The binding site on this actinomycete protein, a putative host cell surface-exposed lipoprotein with an Ltp-like helix-turn-helix domain, poses a problem in polar recognition. Its helices are rich in arginine and glutamine, its loops carry several acids, and nonpolar side chains are scarce. Any partner must compete with water for these groups.

Target sequence: MGRPPPGDVHTLLDDIGAEESEADKVPIEWQNALTKADRYANRQHMSQARLYRQLTSDVGEGFTEEAAQYAIENVNADWNANALVKARNYQERQAMSVDRIYRQLTSEHGEGFTPEQAQYAIDNL

Starting minibinder, 89 residues: DEEEDNKEIIEKIIKAVDKLMKGPSEETELFLIGNIQLALQNGLIDEVLEKMREKIKNPKGREVLKRVLEKYGEKNEVIREFLEEVFSQ

Predicted complex (target, then binder):
């Protein structure tokens, strides 16, 4: 299976020629934040809000806010899909009702997904 | 490497518990809540609870940790039993 093409960036960078050297100019801290973001988002199915906290906390990864913002903006993640994975885990592994799952998905003290992402998850259980 | 990821999750939780015992904060509480969810998701909760047991000594941090674990203890028997053993006063 091939990688998806990187289609979204091309039109913005064609005129300045910076795209071929862009990776060399991204600070290593920002690159490392993106690497960790990919793992948290795609292996652990975190919401975007929890991911930001995980990346910036001094007891977590300890990245700067700038590095974490870069990581959030560039990580290849499907937040709706993550919400659905979490919803199915709550339903199957913890026998939660749909109403309880929605609340767990949207709570700041739960998974931290947006209402729209949580509704997508509920609609596709 | 899944084993290394699991060790990092545990280490971050224990570091957060240590910080909580030094001075509670909402930031530390929310971080801890999220990472306990990771521990549950990855089957690590028994080891996490064992390692944190020796850390629960400061009264202020203890109350916050109790509150955090109670949010997850509703449906998790291991956490419920830990709460009864450690926080039943």
């Amino acid at each position: 299976m091939g990688r998806p093409p990187p289609g979204d960036v091309h039109t913005l960078l064609d005129d300045i020629g910076a795209e071929e050297s862009e990776a060399d100019k991204v600070p290593i801290e920002w690159q490392n934040a993106l690497t960790k973001a990919d793992r948290y988002a795609n292996r652990q199915h975190m919401s975007q809000a929890r991911l930001y906290r995980q990346l910036t906390s001094d007891v977590g990864e300890g990245f700067t806010e700038e590095a974490a913002q870069y990581a959030i903006e560039n990580v290849n993640a499907d937040w709706n899909a993550n919400a659905l994975v979490k919803a199915r885990n709550y339903q199957e592994r913890q026998a939660m009702s749909v109403d309880r799952i929605y609340r767990q998905l949207t709570s700041e003290h739960g998974e931290g997904f947006t209402p729209e992402q949580a509704q997508y998850a509920i609609d596709n259980l | 490497d899944e084993e290394e990821d699991n060790k990092e999750i545990i280490e971050k939780i224990i570091k957060a518990v240590d910080k909580l015992m030094k001075g509670p904060s909402e930031e530390t509480e929310l971080f801890l809540i999220g990472n306990i969810q990771l521990a549950l998701q990855n089957g690590l909760i028994d080891e996490v609870l064992e390692k944190m047991r020796e850390k629960i000594k400061n009264p202020k941090g203890r109350e916050v940790l109790k509150r955090v674990l109670e949010k997850y203890g509703e449906k998790n028997e291991v956490i419920r039993e830990f709460l009864e053993e450690v926080f039943s006063q």

All structures and outcomes here are computed predictions, not measurements. Each round changes the reference, the best design so far, which at first is the starting binder.

## Round 1: Asp5, Gln41 and Glu74

With Asp5 to Lys, Gln41 to Leu and Glu74 to Gln, predicted binding falls far short of the reference. Asp5 originally forms a salt bridge with target Arg43, Gln41 hydrogen-bonds to target Gln44 and Lys86, and Glu74 has no lasting partner. The variant cannot be placed reliably. Charge reversal and lost hydrogen bonding are plausible causes, but cannot be separated.

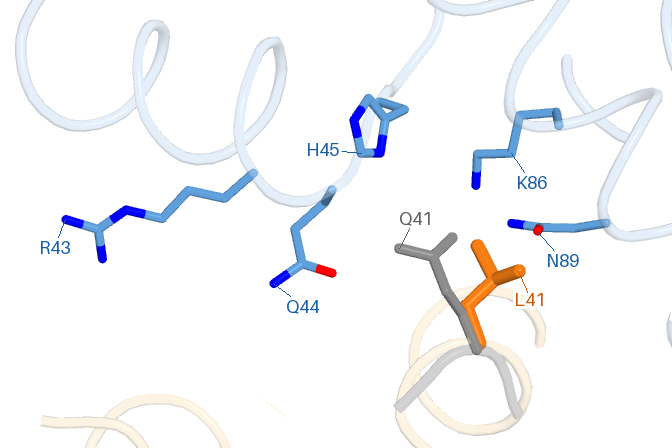
Gln41 to Leu, overlaid on the reference pose near target Gln44 and Lys86, with the old side chain gray, the new one orange and target residues blue. In every panel, a dashed line is a polar contact in that particular model; the text goes by what most predictions agree on, which may be fewer bonds.

## Round 2: Ala16, Glu27 and Lys71

Together, Ala16 to Ser, Glu27 to Asn and Lys71 to Ala are strongly unfavorable for predicted binding. In the reference, Ala16 rests against target Val59, Glu27 grazes target Ser57, and Lys71 lies against target His109. No dependable complex emerges to show which change matters.

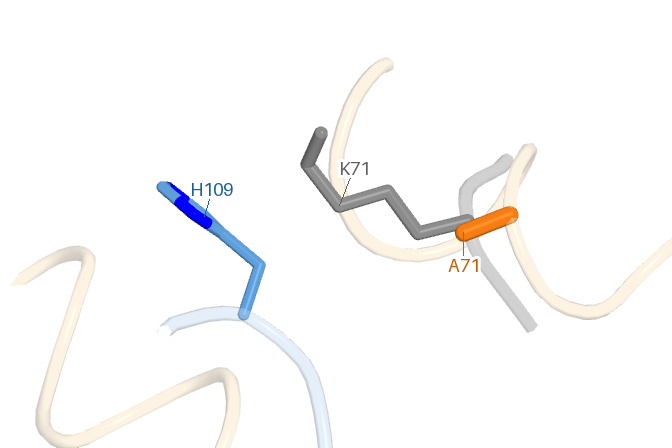
Lys71 to Ala, overlaid on the reference pose beside target His109.

## Round 3: Asp5, Glu8 and Leu30

Our model suggests that Asp5 to Arg, Glu8 to Gln and Leu30 to Ile jointly hinder recognition. The two acids give up salt bridges to target Arg43 and Lys36, and the binder docks differently. Arg5 meets target Gln44, Gln8 hydrogen-bonds to target Gln54, and residue 30 leaves target Arg53 for Gln104 and Ser107. These contacts apparently fail to compensate.

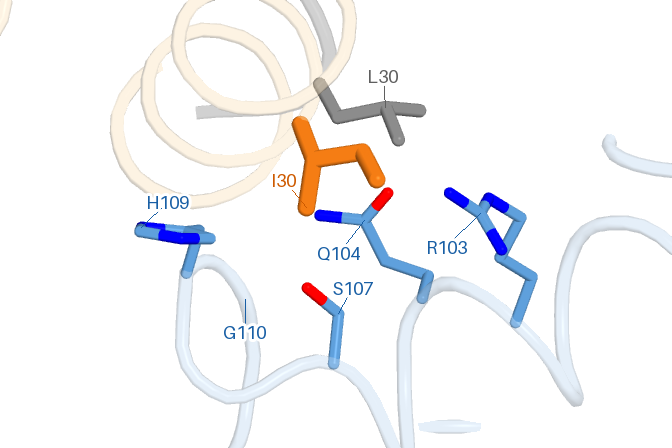
Leu30 to Ile near target Gln104, Ser107 and His109, with the old binder overlaid on the new pose.

## Round 4: Asp5

When the only change is Asp5 to Arg, predicted affinity falls sharply. No reliable pose remains. Arginine replaces the acid facing target Arg43 with a like charge, a likely liability in rounds 1 and 3 too, although round 3's other changes soften the loss.

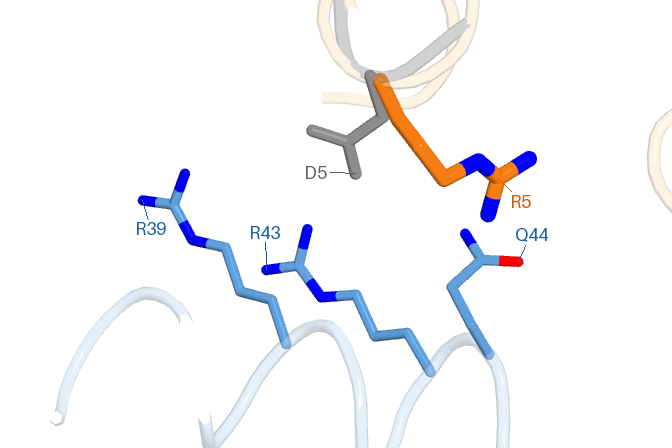
Asp5 to Arg, overlaid on the reference pose near target Arg39, Arg43 and Gln44.

## Round 5: Asp1

The Asp1 to Val variant far outperforms the reference in predicted binding and replaces it. Either terminal residue only brushes target Arg43, so local contacts do not explain the gain. Farther away, binder Gln37 gains hydrogen bonds to target Gln104 and Glu111, and binder Gln41 settles against target Tyr90. The first helix loses some contacts, including the Glu8 salt bridge to target Lys36.

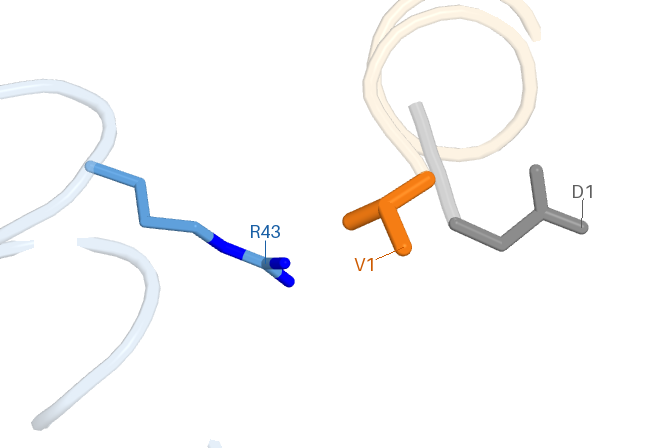
Asp1 to Val beside target Arg43.

## Round 6: Phe31, Ile33 and Lys75

The combination of Phe31 to Leu, Ile33 to Glu and Lys75 to His is highly unfavorable for modelled binding. Leu31 keeps most of the phenylalanine's partners. Glu33 trades packing against target His109 for a hydrogen bond, while His75 leaves target Ser107 and His109 for Arg100. The binder shifts, and its Gln37 loses bonds to target Gln104 and Gly110, suggesting a poorer fit around this loop.

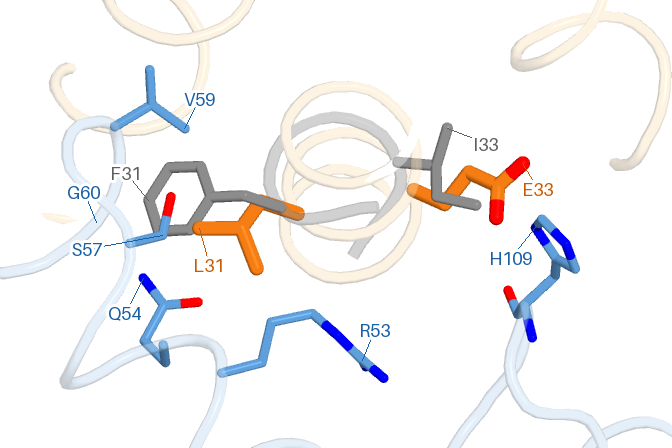
Phe31 to Leu and Ile33 to Glu, with target Arg53, Val59 and His109.

## Round 7: Glu27

The model suggests that Glu27 to Leu weakens recognition. Glu27 now forms a salt bridge with target Arg53, whereas leucine finds no stable partner. Binder Phe31 also loses contact with that arginine, so the acid may help position it for packing.

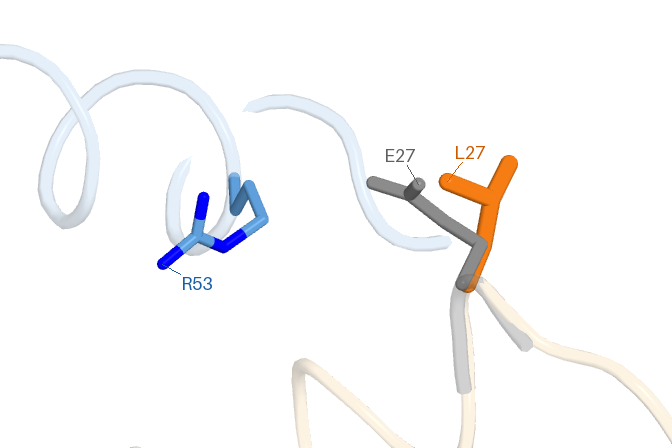
Glu27 to Leu beside target Arg53.

## Round 8: Gln37

On changing Gln37 to Met, predicted affinity holds steady, and the reference stays. Glutamine hydrogen-bonds to target Gln104, Glu111 and the Gly110 backbone; methionine merely lies against Gly110. Binder Lys75 and Asn76 also lose packing against target His109. The contacts do not explain this tolerance, though polar bonds often do little more than repay the cost of shedding water.

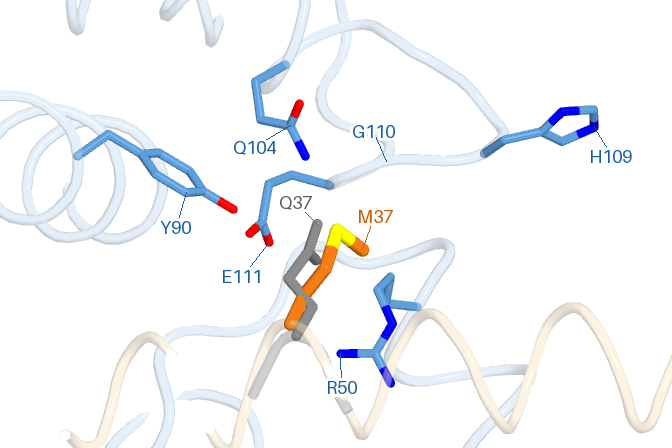
Gln37 to Met among target Gln104, Gly110 and Glu111.

## Round 9: Phe31, Asn42 and Asn76

A variant carrying Phe31 to Trp, Asn42 to Glu and Asn76 to Lys greatly underperforms the reference in predicted binding. Phe31 normally nestles among target Arg53, Gln54, Ser57, Val59 and Gly60. Asn42 hydrogen-bonds to target Gln44, and Asn76 to target Gln104 and the His109 backbone. Extra bulk or new charges could be responsible, but there is no trustworthy pose to inspect.

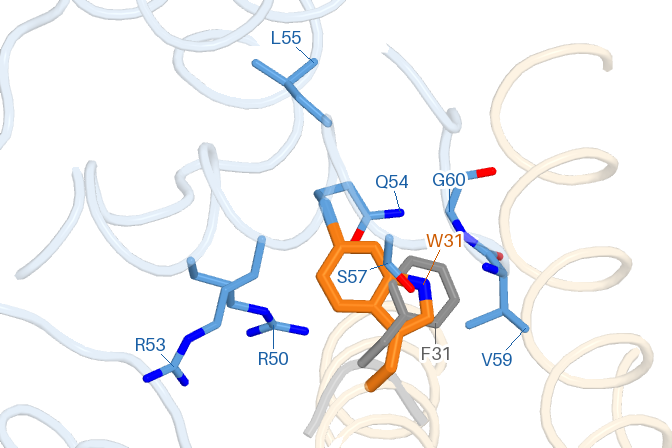
Phe31 to Trp near target Arg53, Gln54 and Val59.

## Round 10: Ala16

Ala16 to Met is unfavorable for predicted binding. Methionine presses against target Val59, which alanine scarcely reaches in this reference. However, binder Lys15 loses that valine, and binder Lys12 loses target Gly60 and its salt bridge to Glu61. Despite gains elsewhere, the longer side chain may wedge the first helix away.

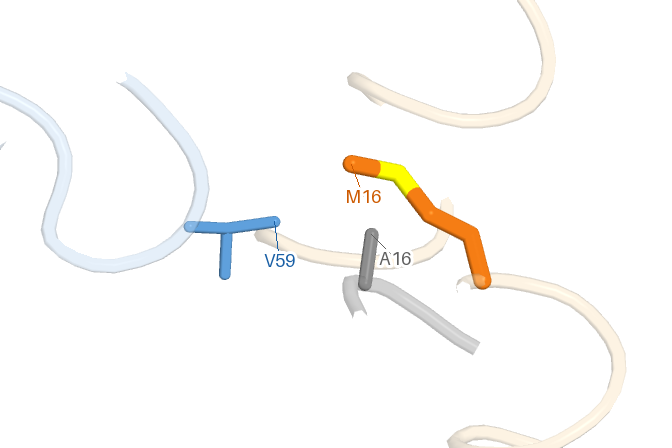
Ala16 to Met beside target Val59.

## Round 11: Asn35

Our model suggests that Asn35 to Tyr severely hinders recognition. The small amide hydrogen-bonds to target Gln54, and the variant has no convincing docked arrangement. The aromatic ring probably cannot fit the same space or reproduce that bond.

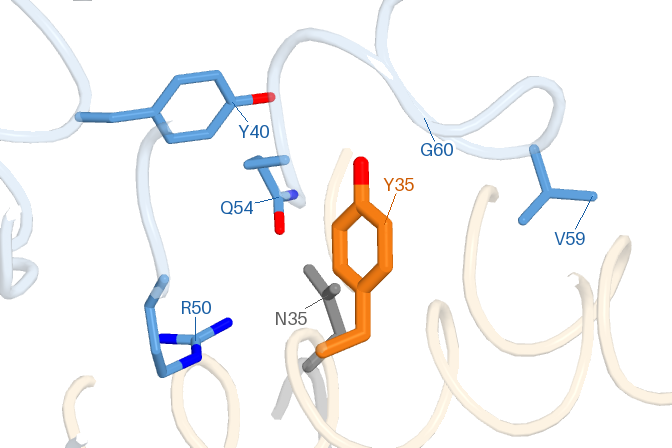
Asn35 to Tyr, overlaid on the reference pose near target Tyr40, Arg50 and Gln54.

## Round 12: Lys15, Phe31 and Gln41

With Lys15 to Arg, Phe31 to Tyr and Gln41 to Lys, expected affinity drops steeply. Arg15 nearly loses target Val59, and Tyr31 leaves the phenylalanine's site for target Arg50 and His109. Lys41 hydrogen-bonds to target His45 in place of Lys86. The whole binder shifts, so no single change can be blamed.

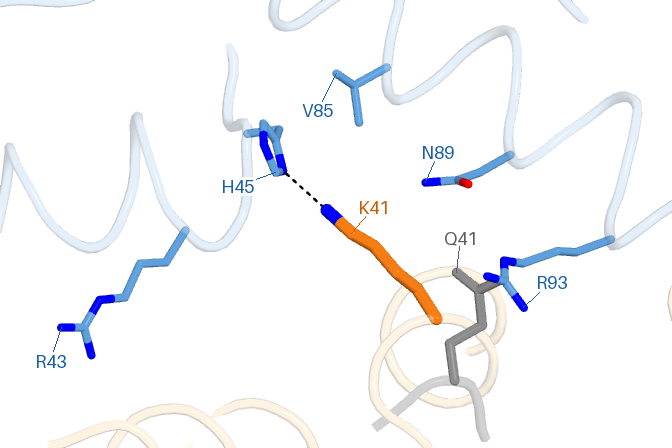
Gln41 to Lys near target His45 and Arg93, with the old binder overlaid on the new pose.

## Round 13: Phe31

The Phe31 to Leu variant parallels the reference in predicted binding and is not carried forward. Leucine touches the same target residues, and the first helix recovers contacts lost in round 5. An aromatic ring thus appears dispensable, and round 6 more likely suffers from its other changes or their combination with this one.

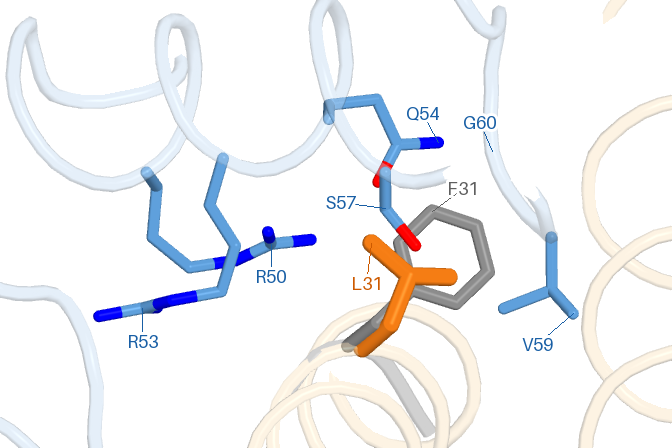
Phe31 to Leu among target Arg53, Gln54, Ser57, Val59 and Gly60.

## Round 14: Tyr72

Tyr72 to Arg is roughly neutral for predicted binding, leaving the reference in place. Tyrosine lies against target His109, which arginine only skims. Binder Leu30 gains contact with that histidine, perhaps making up the difference.

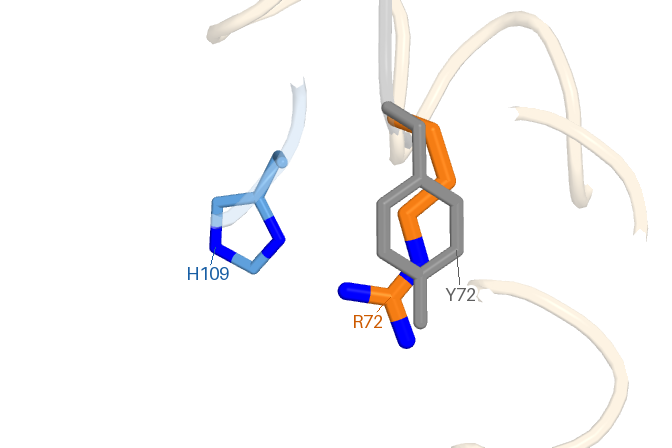
Tyr72 to Arg beside target His109.

## Round 15: Glu27, Leu30 and Phe31

The model suggests that Glu27 to Asp, Leu30 to Glu and Phe31 to Val together enhance recognition, and this variant becomes the reference. Asp27 keeps the salt bridge to target Arg53 and adds a hydrogen bond to Ser57, though it nears the like charge of target Asp58. Glu30 retains leucine's packing against Arg53 while adding a salt bridge to target Arg50 and a hydrogen bond to His109. The smaller Val31 still touches target Arg53 and Val59. Better charge pairing is a reasonable explanation, but none of these changes is tested alone.

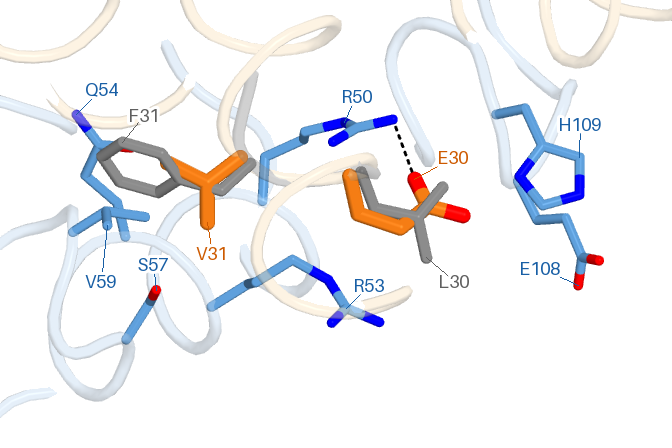
Phe31 to Val and Leu30 to Glu, with target Arg50, Arg53, Val59 and His109.

## Round 16: Glu8, Glu30 and Ile33

After Glu8 to Gln, Glu30 to Gln and Ile33 to Leu, computed affinity is about the same, and the reference stands. Gln8 loses the salt bridge to target Lys36, Gln30 hydrogen-bonds to target Arg50 and His109, and Leu33 preserves packing against His109. Hydrogen bonding may therefore suffice at position 30, although new contacts from binder Leu38 and Gln41 could mask a loss.

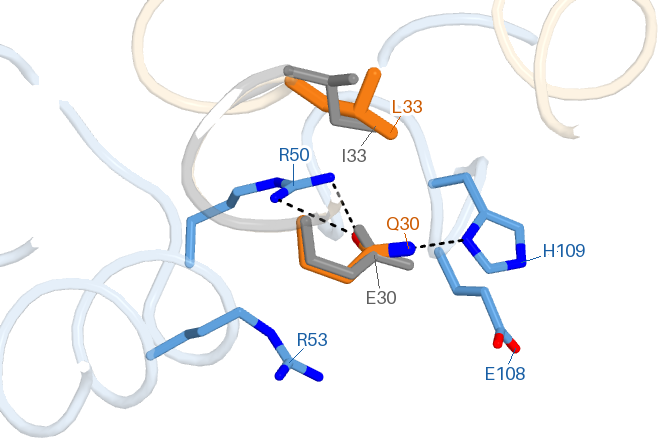
Glu30 to Gln and Ile33 to Leu near target Arg50, Arg53 and His109.

## What the predictions favor

The best design is that of round 15, combining Asp1 to Val, Glu27 to Asp, Leu30 to Glu and Phe31 to Val. Its interface is confidently modelled, and its predicted binding is far better than the starting binder's.

Final sequence: VEEEDNKEIIEKIIKAVDKLMKGPSEDTEEVLIGNIQLALQNGLIDEVLEKMREKIKNPKGREVLKRVLEKYGEKNEVIREFLEEVFSQ

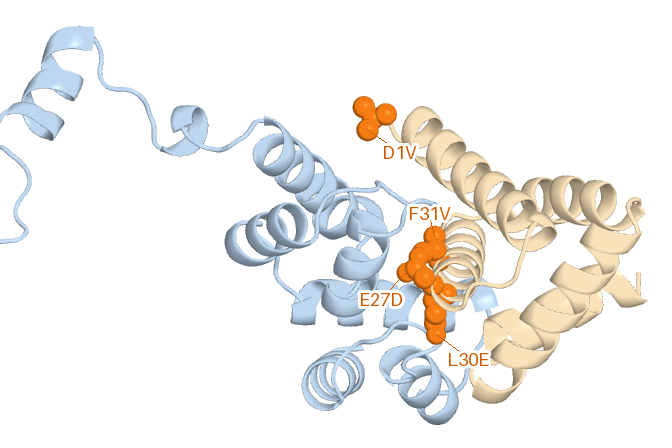
The final complex, with the target pale blue, the binder pale orange and side chains that differ from the start as orange spheres.

The predictions favor acids at binder positions 5 and 27, facing target Arg43 and Arg53, and a compact amide at 35 for target Gln54. Near target Val59, they favor a small residue at 16 and accept Phe, Leu or, alongside neighboring changes, Val at 31. Glu or Gln at 30 can link target Arg50 and His109, with Ile or Leu at 33 resting against that histidine. Valine is preferred to aspartate at position 1, for reasons that remain unclear.

Binder Gln41, Asn42, Lys75, Asn76 and Glu77 extend the polar interface, the last pairing with target Arg100 and Arg103, but their individual worth is untested. Positions 37 and 72 tolerate the replacements tried. The changes to avoid, by these predictions, are a positive charge at 5, a nonpolar residue in place of the acid at 27, and added bulk at 16 or 35.